The target is a glutaredoxin domain-containing protein from Alphaproteobacteria, and the binder is an antibody Fv with a heavy chain (HC) and a light chain (LC). Glutaredoxins typically use a cysteine-containing motif for thiol-disulfide chemistry.

The chemical problem here is variety in a small space. The site combines basic side chains, a few acidic ones, an exposed tyrosine, small helix residues and greasy patches, all beside a loop whose backbone offers hydrogen-bonding groups. A binder has to match charge in some places and bury apolar surface in others.

Everything below, structures and outcomes alike, is computed rather than measured: likely, but unverified.

Target sequence: MPKAILYRMDLPNYTCGYGTAARDLLRQQNYDIEEHILRTRRETDAFKDKHHITTTPLIFIDGAKIGGFTDLKKHLKAKKPNTKRFWKR

Starting binder, the first baseline: VH: EVQLAESGGGLVQPGGSLRLSCAASGFTLSDYATHWVRQVTGNGLEWVSTINRGGNTYYSDSVKGRFTVSRENAKNALFLQINGLRAGDTAVYYCARDLERNTGALELWGRGTLVTVSS VL: DIQMTQSPSSLSASLGDRVTITCRASQTEDNLLNWYQQKPGKAPKLLIYGDILRGIGVPSRFSGSGSGTDFTLTISSLQPEDFATYYCQQSNEEGQLTFGQGTRLEIK

Structure prediction before any mutation:
């Protein structure tokens, strides 16, 4: 199974909707997901500063930084089921 | 199995009050945000109110100050107290469960309960 | 205030047609864009959430696309059971939910 690392915000009174969508999309694509939950606004703001991002989620696939949910959609659209092309490096 | 069931609708005069109920079965209601959404016959959907997992409440401007949403965890039920009713409040009232704590995506819906405000 | 505008307000289409319905938000939000199907006399059903994800039991002929302020629901091959009204919906970070006005889809 390909591995993804997902950072998403899940506060006591609010869940980031695109973080949830990213998790569900990765599950649908059969990724092994390592989730890291940002549980406070302060923790989330520090994380955003560290990674130079303005929004959550943040996603890594096989060690490479993908970005947010829009970037994940782009990445998965480009990754067609064609094993000959996938291994052509 | 996993269901929401609304009740408490009926005919009421302008200025009157009703208490709507939403019973959850097959899951724990307090694990999710829950929403009230209404629909005038033949018209679109209008969000009314939300209570999130933490108990914070949110209201549309059209009902603020008149409606109160609450949850009774022991009963696994959601309630909407609707006061000062007007003709414009005539609608089918749905309760709906959020995907999670408060994403704004309404995954599970009840069948609705009709509130009619007569003149 | 977020406003959601759907186009068209209604349309008629034949079985097997490809149908598209668009939704425009008055501004970009950092929260989900969702689509619902409502058949006459029934509660709405979540079709698409997070722009592109199908809800439970939703046939693969339904797909979502778009980003920012412009979103599209597509039915790739219209079936008799797809006669319904379709709503887009989004929330803001202040906890407000907004629905589009709906699109009535009639089968010719």

Residues are numbered sequentially along each chain. In the starting model, HC Glu100 and Arg101 form salt bridges with target Arg8, Arg23 and Asp10, while the LC lies against the helix around target Tyr18, Ala21 and Leu25.

**Step 1: LC position 51**

The predicted effect of isoleucine in place of LC Asp51 on binding, judged against the baseline, is a reduction. Asp51, in CDR-L2, hydrogen-bonds to target Tyr18, rests against it and forms a salt bridge with target Lys73. The model does not place Ile51 reliably, so its contacts can't be read. Isoleucine has no charge or polar group to replace what aspartate offers, which probably accounts for the loss. Asp51 stays.

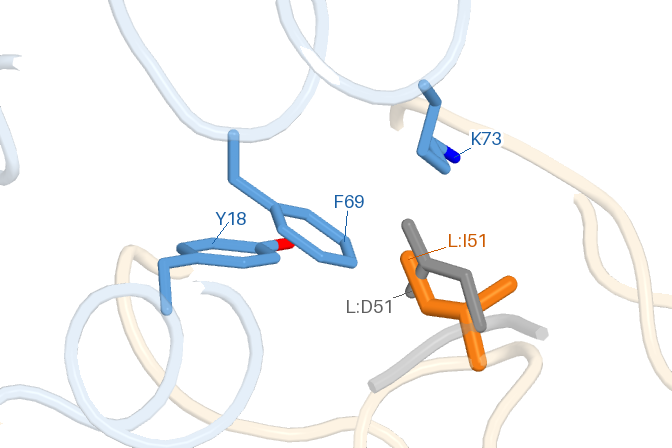
Isoleucine (orange) in place of LC Asp51 (gray), with target Tyr18, Phe69 and Lys73 in blue. These views use one predicted model apiece and draw its polar contacts as dashes; some don't hold up in repeat predictions, and the text doesn't count them.

**Step 2: HC position 101**

What histidine in place of HC Arg101 does, basically, is leave predicted binding as it was. Arg101, in CDR-H3, forms a salt bridge with target Asp10 but sits near target Arg39, another positive charge. His101 hydrogen-bonds to Asp10 and Thr15 and rests against Thr15. The new polar contacts may offset the lost salt bridge. The baseline keeps arginine.

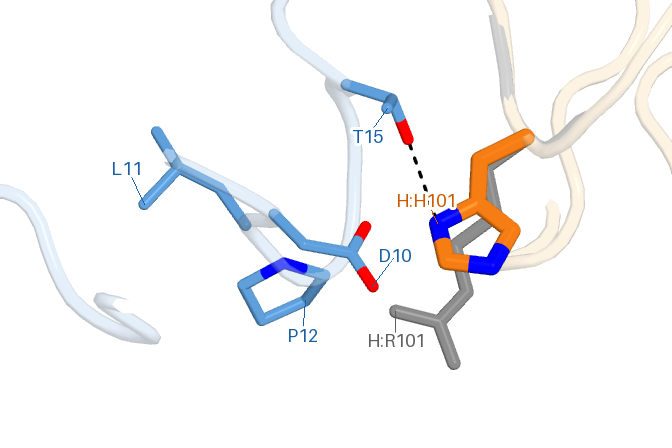
Histidine in place of HC Arg101, with target Asp10, Leu11, Pro12 and Thr15.

**Step 3: HC position 53**

Here's the takeaway for methionine in place of HC Arg53: predicted binding improves. Arg53, in CDR-H2, has no steady contact with the target, and Met53 only grazes target Leu11 and Pro12. An apolar side chain plausibly suits these neighbors better than a charged one. Nearby, HC Asn102 gains hydrogen bonds to the backbone of target Asn13 and Thr15, which may also contribute. Met53 joins the baseline.

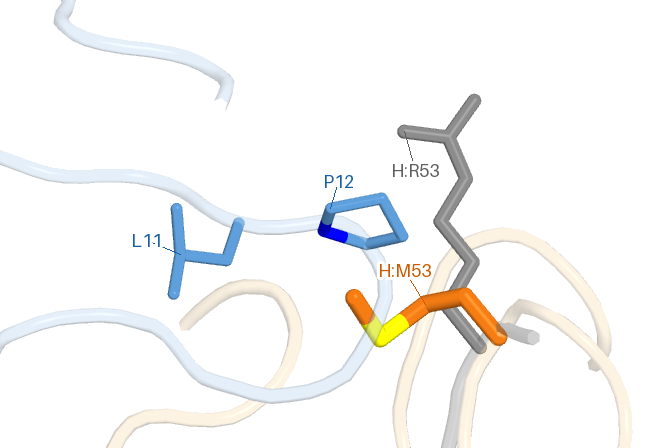
Methionine in place of HC Arg53, with target Leu11 and Pro12.

**Step 4: HC position 101 again**

For the variant with histidine in place of HC Arg101, now alongside Met53, binding to the target probably deteriorates. His101 still hydrogen-bonds to target Asp10 and adds bonds to Leu11 and Thr15, but the salt bridge is gone. HC Asn102 also loses its bonds to Asn13 and Thr15, and HC Glu100 comes close to Asp10, negative against negative. Together these losses likely outweigh the gains. Arg101 stays.

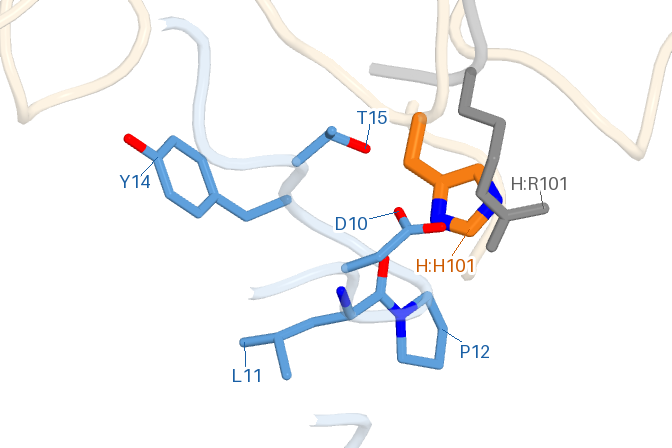
Histidine in place of HC Arg101, with target Asp10, Leu11, Pro12, Tyr14 and Thr15.

**Step 5: LC position 32**

Here's what proline in place of LC Leu32 does to this binder: it raises predicted affinity. Leu32, in CDR-L1, sits against target Gly17 and Tyr18, and Pro32 does the same, so the local contacts don't explain the gain. Elsewhere, HC Glu100 regains a salt bridge with target Arg8, and the backbone of HC Asn102 gains a hydrogen bond to Thr15; either may help. Pro32 joins the baseline.

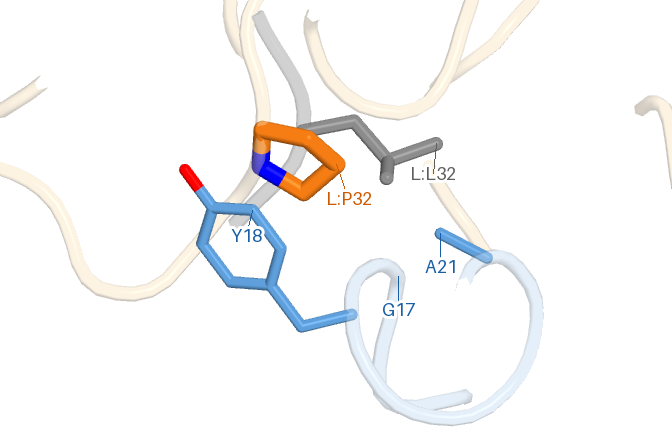
Proline in place of LC Leu32, with target Gly17, Tyr18 and Ala21.

**Step 6: HC position 102**

The predicted effect of threonine in place of HC Asn102 on binding, judged against the baseline, is neutral. Asn102, in CDR-H3, bonds through its side chain to the backbone of target Asn13 and through its own backbone to Thr15. Thr102 instead bonds through its side chain to the backbone of Thr15 and rests against Asn13 and Tyr14. Both residues are small, polar and uncharged, which may be why they interchange. Asparagine is retained.

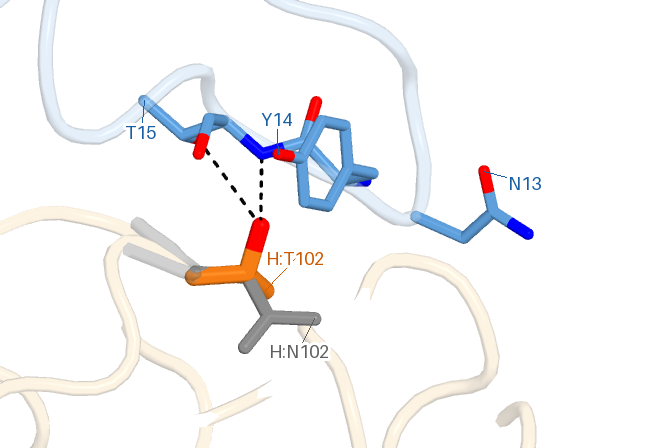
Threonine in place of HC Asn102, with target Asn13, Tyr14 and Thr15.

**Step 7: LC position 51 again**

What glycine in place of LC Asp51 does, basically, is reduce predicted binding. In this baseline Asp51 hydrogen-bonds to target Tyr18 and lies against it. Gly51, with no side chain, makes no steady contact, and that loss is the likely reason for the decline. Asp51 stays.

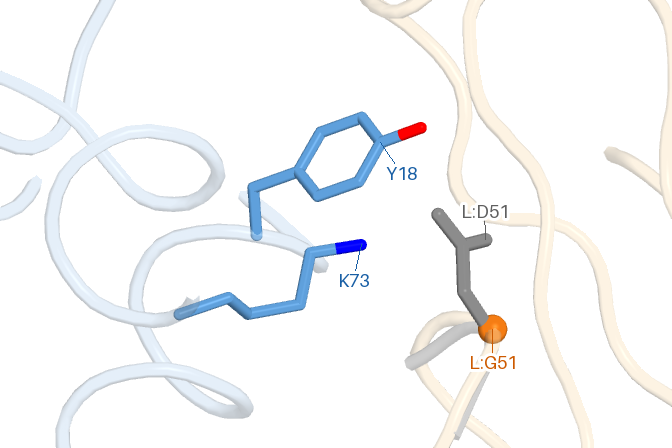
Glycine in place of LC Asp51, with target Tyr18 and Lys73.

**Step 8: LC position 51, a third substitution**

Here's the takeaway for tryptophan in place of LC Asp51: predicted binding deteriorates by a large margin. The same Tyr18 contacts are at stake, and the model gives no trustworthy placement for Trp51. Tryptophan is far bulkier than aspartate and lacks its charge, so it probably fits this spot poorly. Asp51 stays.

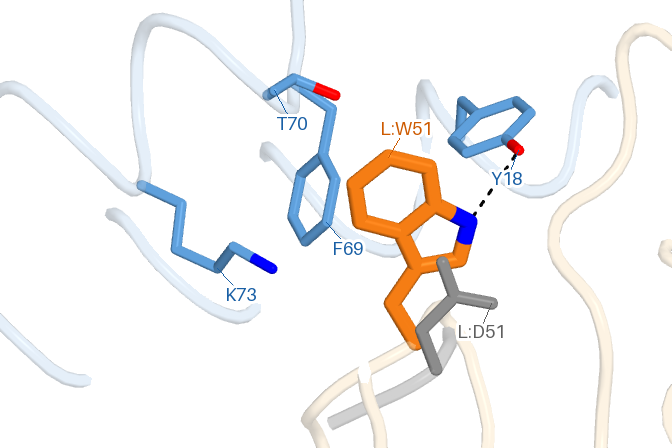
Tryptophan in place of LC Asp51, with target Tyr18, Phe69, Thr70 and Lys73.

**Step 9: LC position 49**

For the variant with aspartate in place of LC Tyr49, binding to the target probably deteriorates sharply. Tyr49, a framework residue, hydrogen-bonds to target Asp24 and rests against it. The position of Asp49 is uncertain in the model, but an acid facing Asp24 would be expected to meet repulsion where tyrosine offers a neutral polar group. Tyr49 stays.

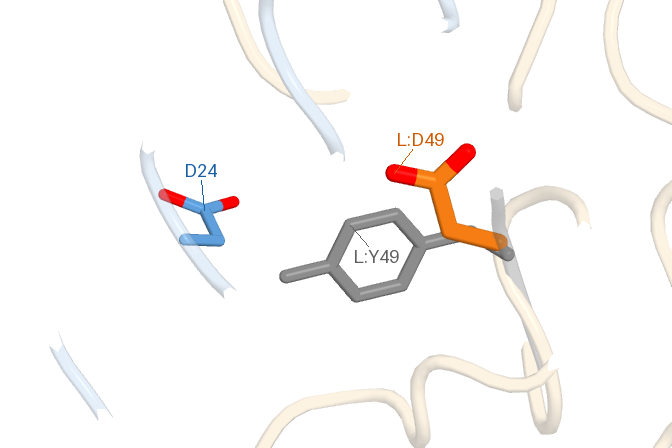
Aspartate in place of LC Tyr49, laid onto the earlier design's pose, with target Asp24.

**Step 10: HC position 101, with Pro32 present**

Here's what histidine in place of HC Arg101 does to this binder: it lowers predicted affinity. In this baseline Arg101 has its salt bridge with target Asp10 and a side-chain hydrogen bond to the backbone of Leu11. His101 keeps only a hydrogen bond to Asp10, and HC Glu100 loses its salt bridge with Arg8. The weaker charge pairing is a likely cause. Arg101 stays.

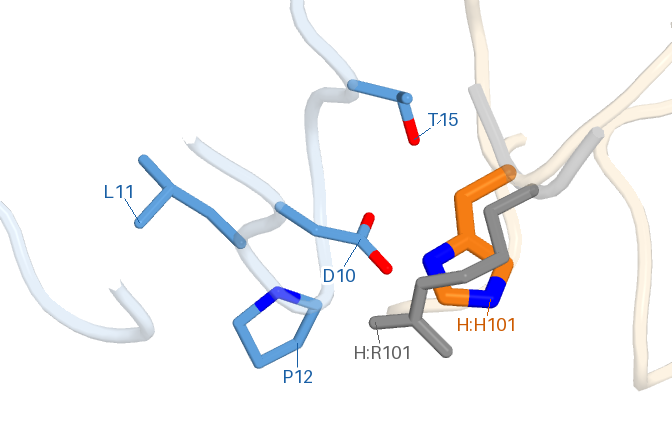
Histidine in place of HC Arg101, with target Asp10, Leu11, Pro12 and Thr15.

**Step 11: LC position 53**

The predicted effect of serine in place of LC Leu53 on binding, judged against the baseline, is a large reduction. Leu53, in CDR-L2, covers target Ala21 and Leu25, whereas Ser53 makes no steady contact. A small polar side chain is probably a poor substitute for a greasy one here. The loss of the HC Glu100 salt bridge with Arg8 may add to the damage. Leu53 stays.

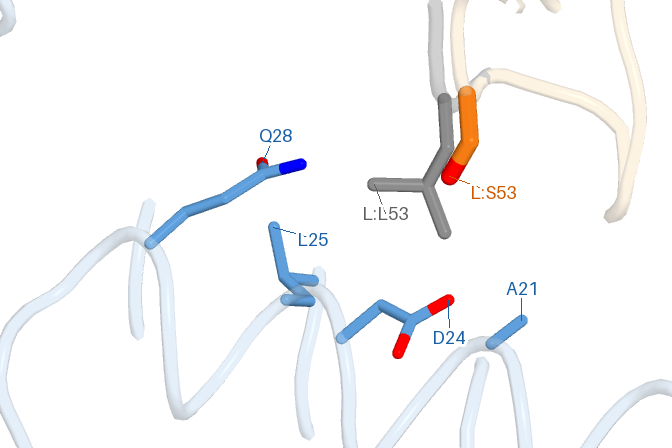
Serine in place of LC Leu53, with target Ala21, Asp24, Leu25 and Gln28.

**Step 12: HC position 56**

What leucine in place of HC Asn56 does, basically, is leave predicted binding as it was. Asn56, in CDR-H2, has only a marginal contact with target Asn13, and so does Leu56. With so little contact either way, the side chain's polarity probably matters little. Asparagine is retained.

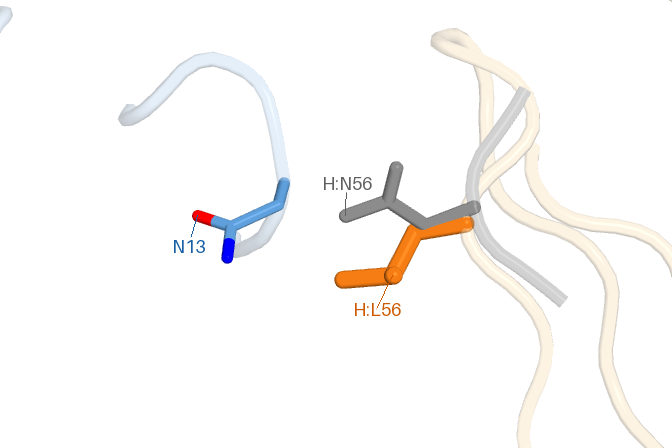
Leucine in place of HC Asn56, with target Asn13.

**Step 13: LC position 32 again**

Here's the takeaway for aspartate in place of LC Pro32: predicted binding deteriorates by a large margin. Pro32 sits against target Gly17 and Tyr18, while Asp32 can't be placed with confidence. A charged side chain probably suits this contact less well than the apolar leucine and proline seen earlier. Pro32 stays.

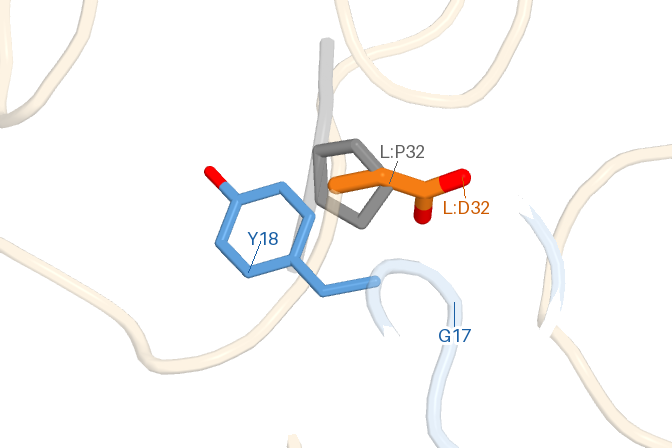
Aspartate in place of LC Pro32, with target Gly17 and Tyr18.

**Step 14: HC position 104**

For the variant with aspartate in place of HC Gly104, binding to the target probably improves. Neither Gly104, in CDR-H3, nor Asp104 has a steady target contact. HC Asn52 and Asn102 gain contacts with target Asn13 and Tyr14, but LC Tyr49 and Glu93 lose some, including a salt bridge between Glu93 and target Arg41. The contacts therefore don't explain the gain. Asp104 joins the baseline.

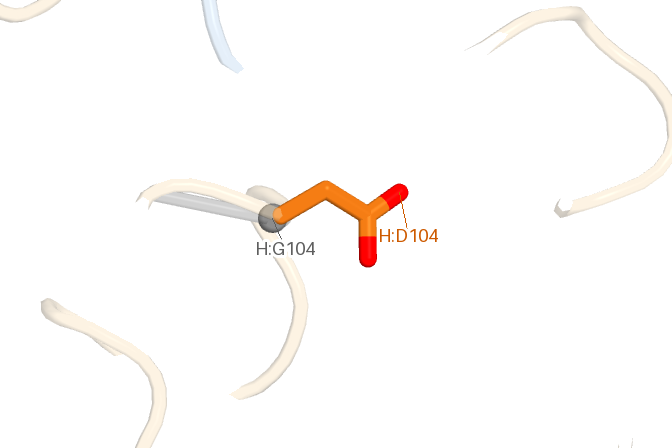
Aspartate in place of HC Gly104, with no target residue close enough to be drawn.

**Step 15: HC position 102 again**

Here's what glutamate in place of HC Asn102 does to this binder: it lowers predicted affinity, and by a lot. Asn102 lies against target Asn13 and Tyr14 and is hydrogen-bonded to Thr15. Glu102 loses those bonds and keeps only glancing contact with all three. Its extra length and negative charge probably suit the spot less well than small, neutral asparagine or threonine. Asn102 stays.

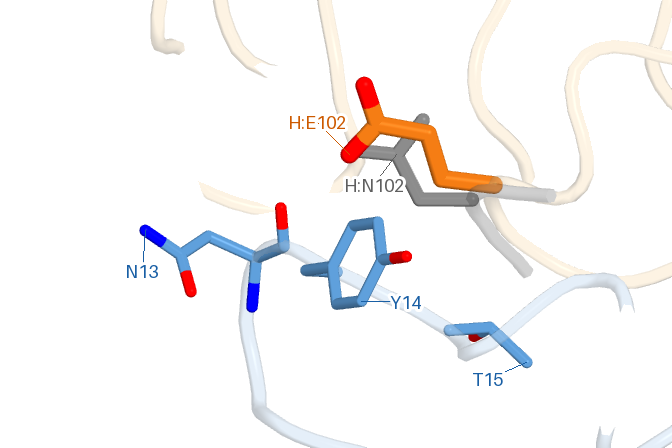
Glutamate in place of HC Asn102, with target Asn13, Tyr14 and Thr15.

**Step 16: HC position 52**

The predicted effect of valine in place of HC Asn52 on binding, judged against the baseline, is an improvement. Asn52, in CDR-H2, rests against target Asn13 and hydrogen-bonds to its backbone. Val52 gives up the bond but keeps the contact, so a compact apolar side chain seems to be enough here. HC Gly54 also gains a backbone-to-backbone bond with Pro12, which may help. Val52 joins the baseline.

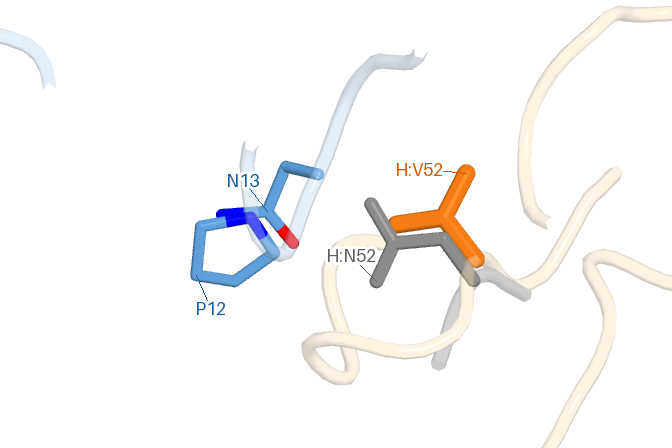
Valine in place of HC Asn52, with target Pro12 and Asn13.

**Step 17: LC position 50**

What arginine in place of LC Gly50 does, basically, is reduce predicted binding, and severely. Gly50, in CDR-L2, has only slight contact with target Ala21 and Phe69. Arg50 gains a salt bridge with Asp24 and contacts with Thr20 and Ala21, yet it also sits near Arg23. Its bulk and the repulsion between like charges probably cost more than the new contacts return. Gly50 stays.

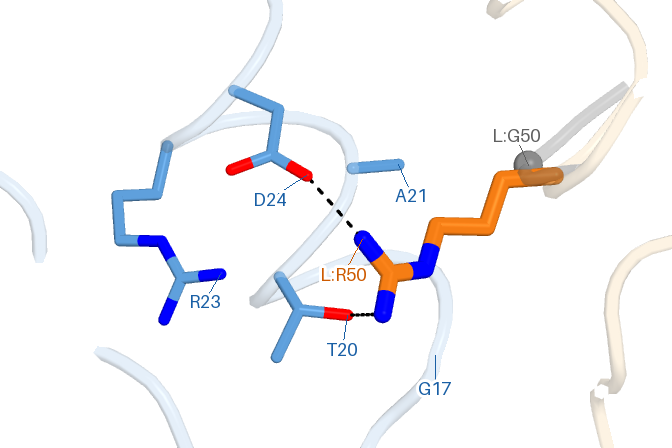
Arginine in place of LC Gly50, with target Gly17, Thr20, Ala21, Arg23 and Asp24.

**Step 18: HC position 53 again**

Here's the takeaway for isoleucine in place of HC Met53: predicted binding holds steady. Both side chains make only light contact with target Pro12, and both are apolar, which probably explains the similarity. HC Arg101 gains contact with Thr15, without a visible benefit. Methionine is retained.

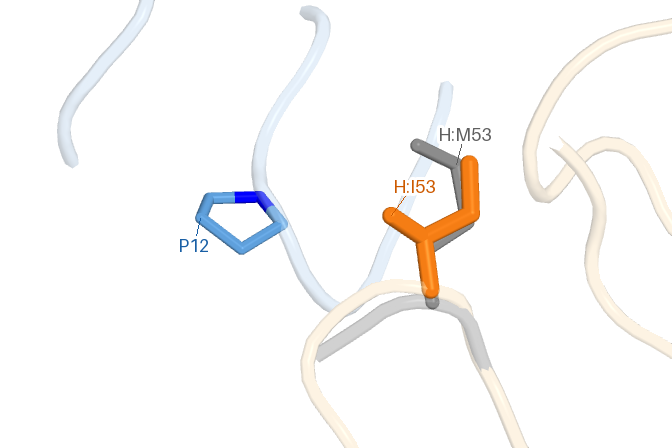
Isoleucine in place of HC Met53, with target Pro12.

**The best design and its lessons**

The best design is the baseline from step 16, carrying HC Met53, LC Pro32, HC Asp104 and HC Val52. It is predicted to bind far better than the starting binder.

Final binder: VH: EVQLAESGGGLVQPGGSLRLSCAASGFTLSDYATHWVRQVTGNGLEWVSTIVMGGNTYYSDSVKGRFTVSRENAKNALFLQINGLRAGDTAVYYCARDLERNTDALELWGRGTLVTVSS VL: DIQMTQSPSSLSASLGDRVTITCRASQTEDNPLNWYQQKPGKAPKLLIYGDILRGIGVPSRFSGSGSGTDFTLTISSLQPEDFATYYCQQSNEEGQLTFGQGTRLEIK

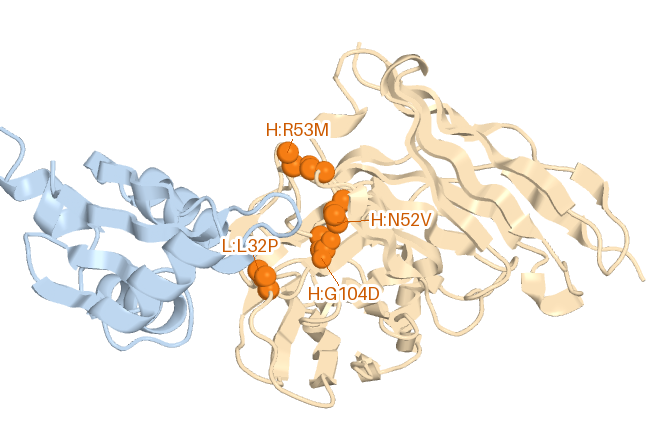
The whole final complex, with the target in pale blue, the binder in pale orange and the side chains that differ from the start as orange spheres.

On the heavy chain, the predictions favor arginine at 101, paired with target Asp10; histidine is neutral in one background and worse in two. Position 102 wants a small, neutral, polar side chain beside target Asn13, Tyr14 and Thr15, and glutamate should be avoided. Position 52 favors compact, apolar valine against Asn13, and 53 favors methionine or isoleucine over arginine near Pro12. Position 56 tolerates either residue tried. Aspartate at 104 helps for reasons the contacts don't show.

On the light chain, aspartate at 51 serves target Tyr18 better than any of its three replacements. Leucine at 53 covers Ala21 and Leu25, where serine fails to. Tyrosine at 49 suits Asp24, where another acid does not. Position 32 favors proline, then leucine, against Gly17 and Tyr18, but not aspartate. Position 50 is best left as glycine, since arginine there comes too near Arg23.

Overall, the predictions favor matching charge at Asp10, keeping apolar cover over the helix, and avoiding bulk or like charges where the fit is close.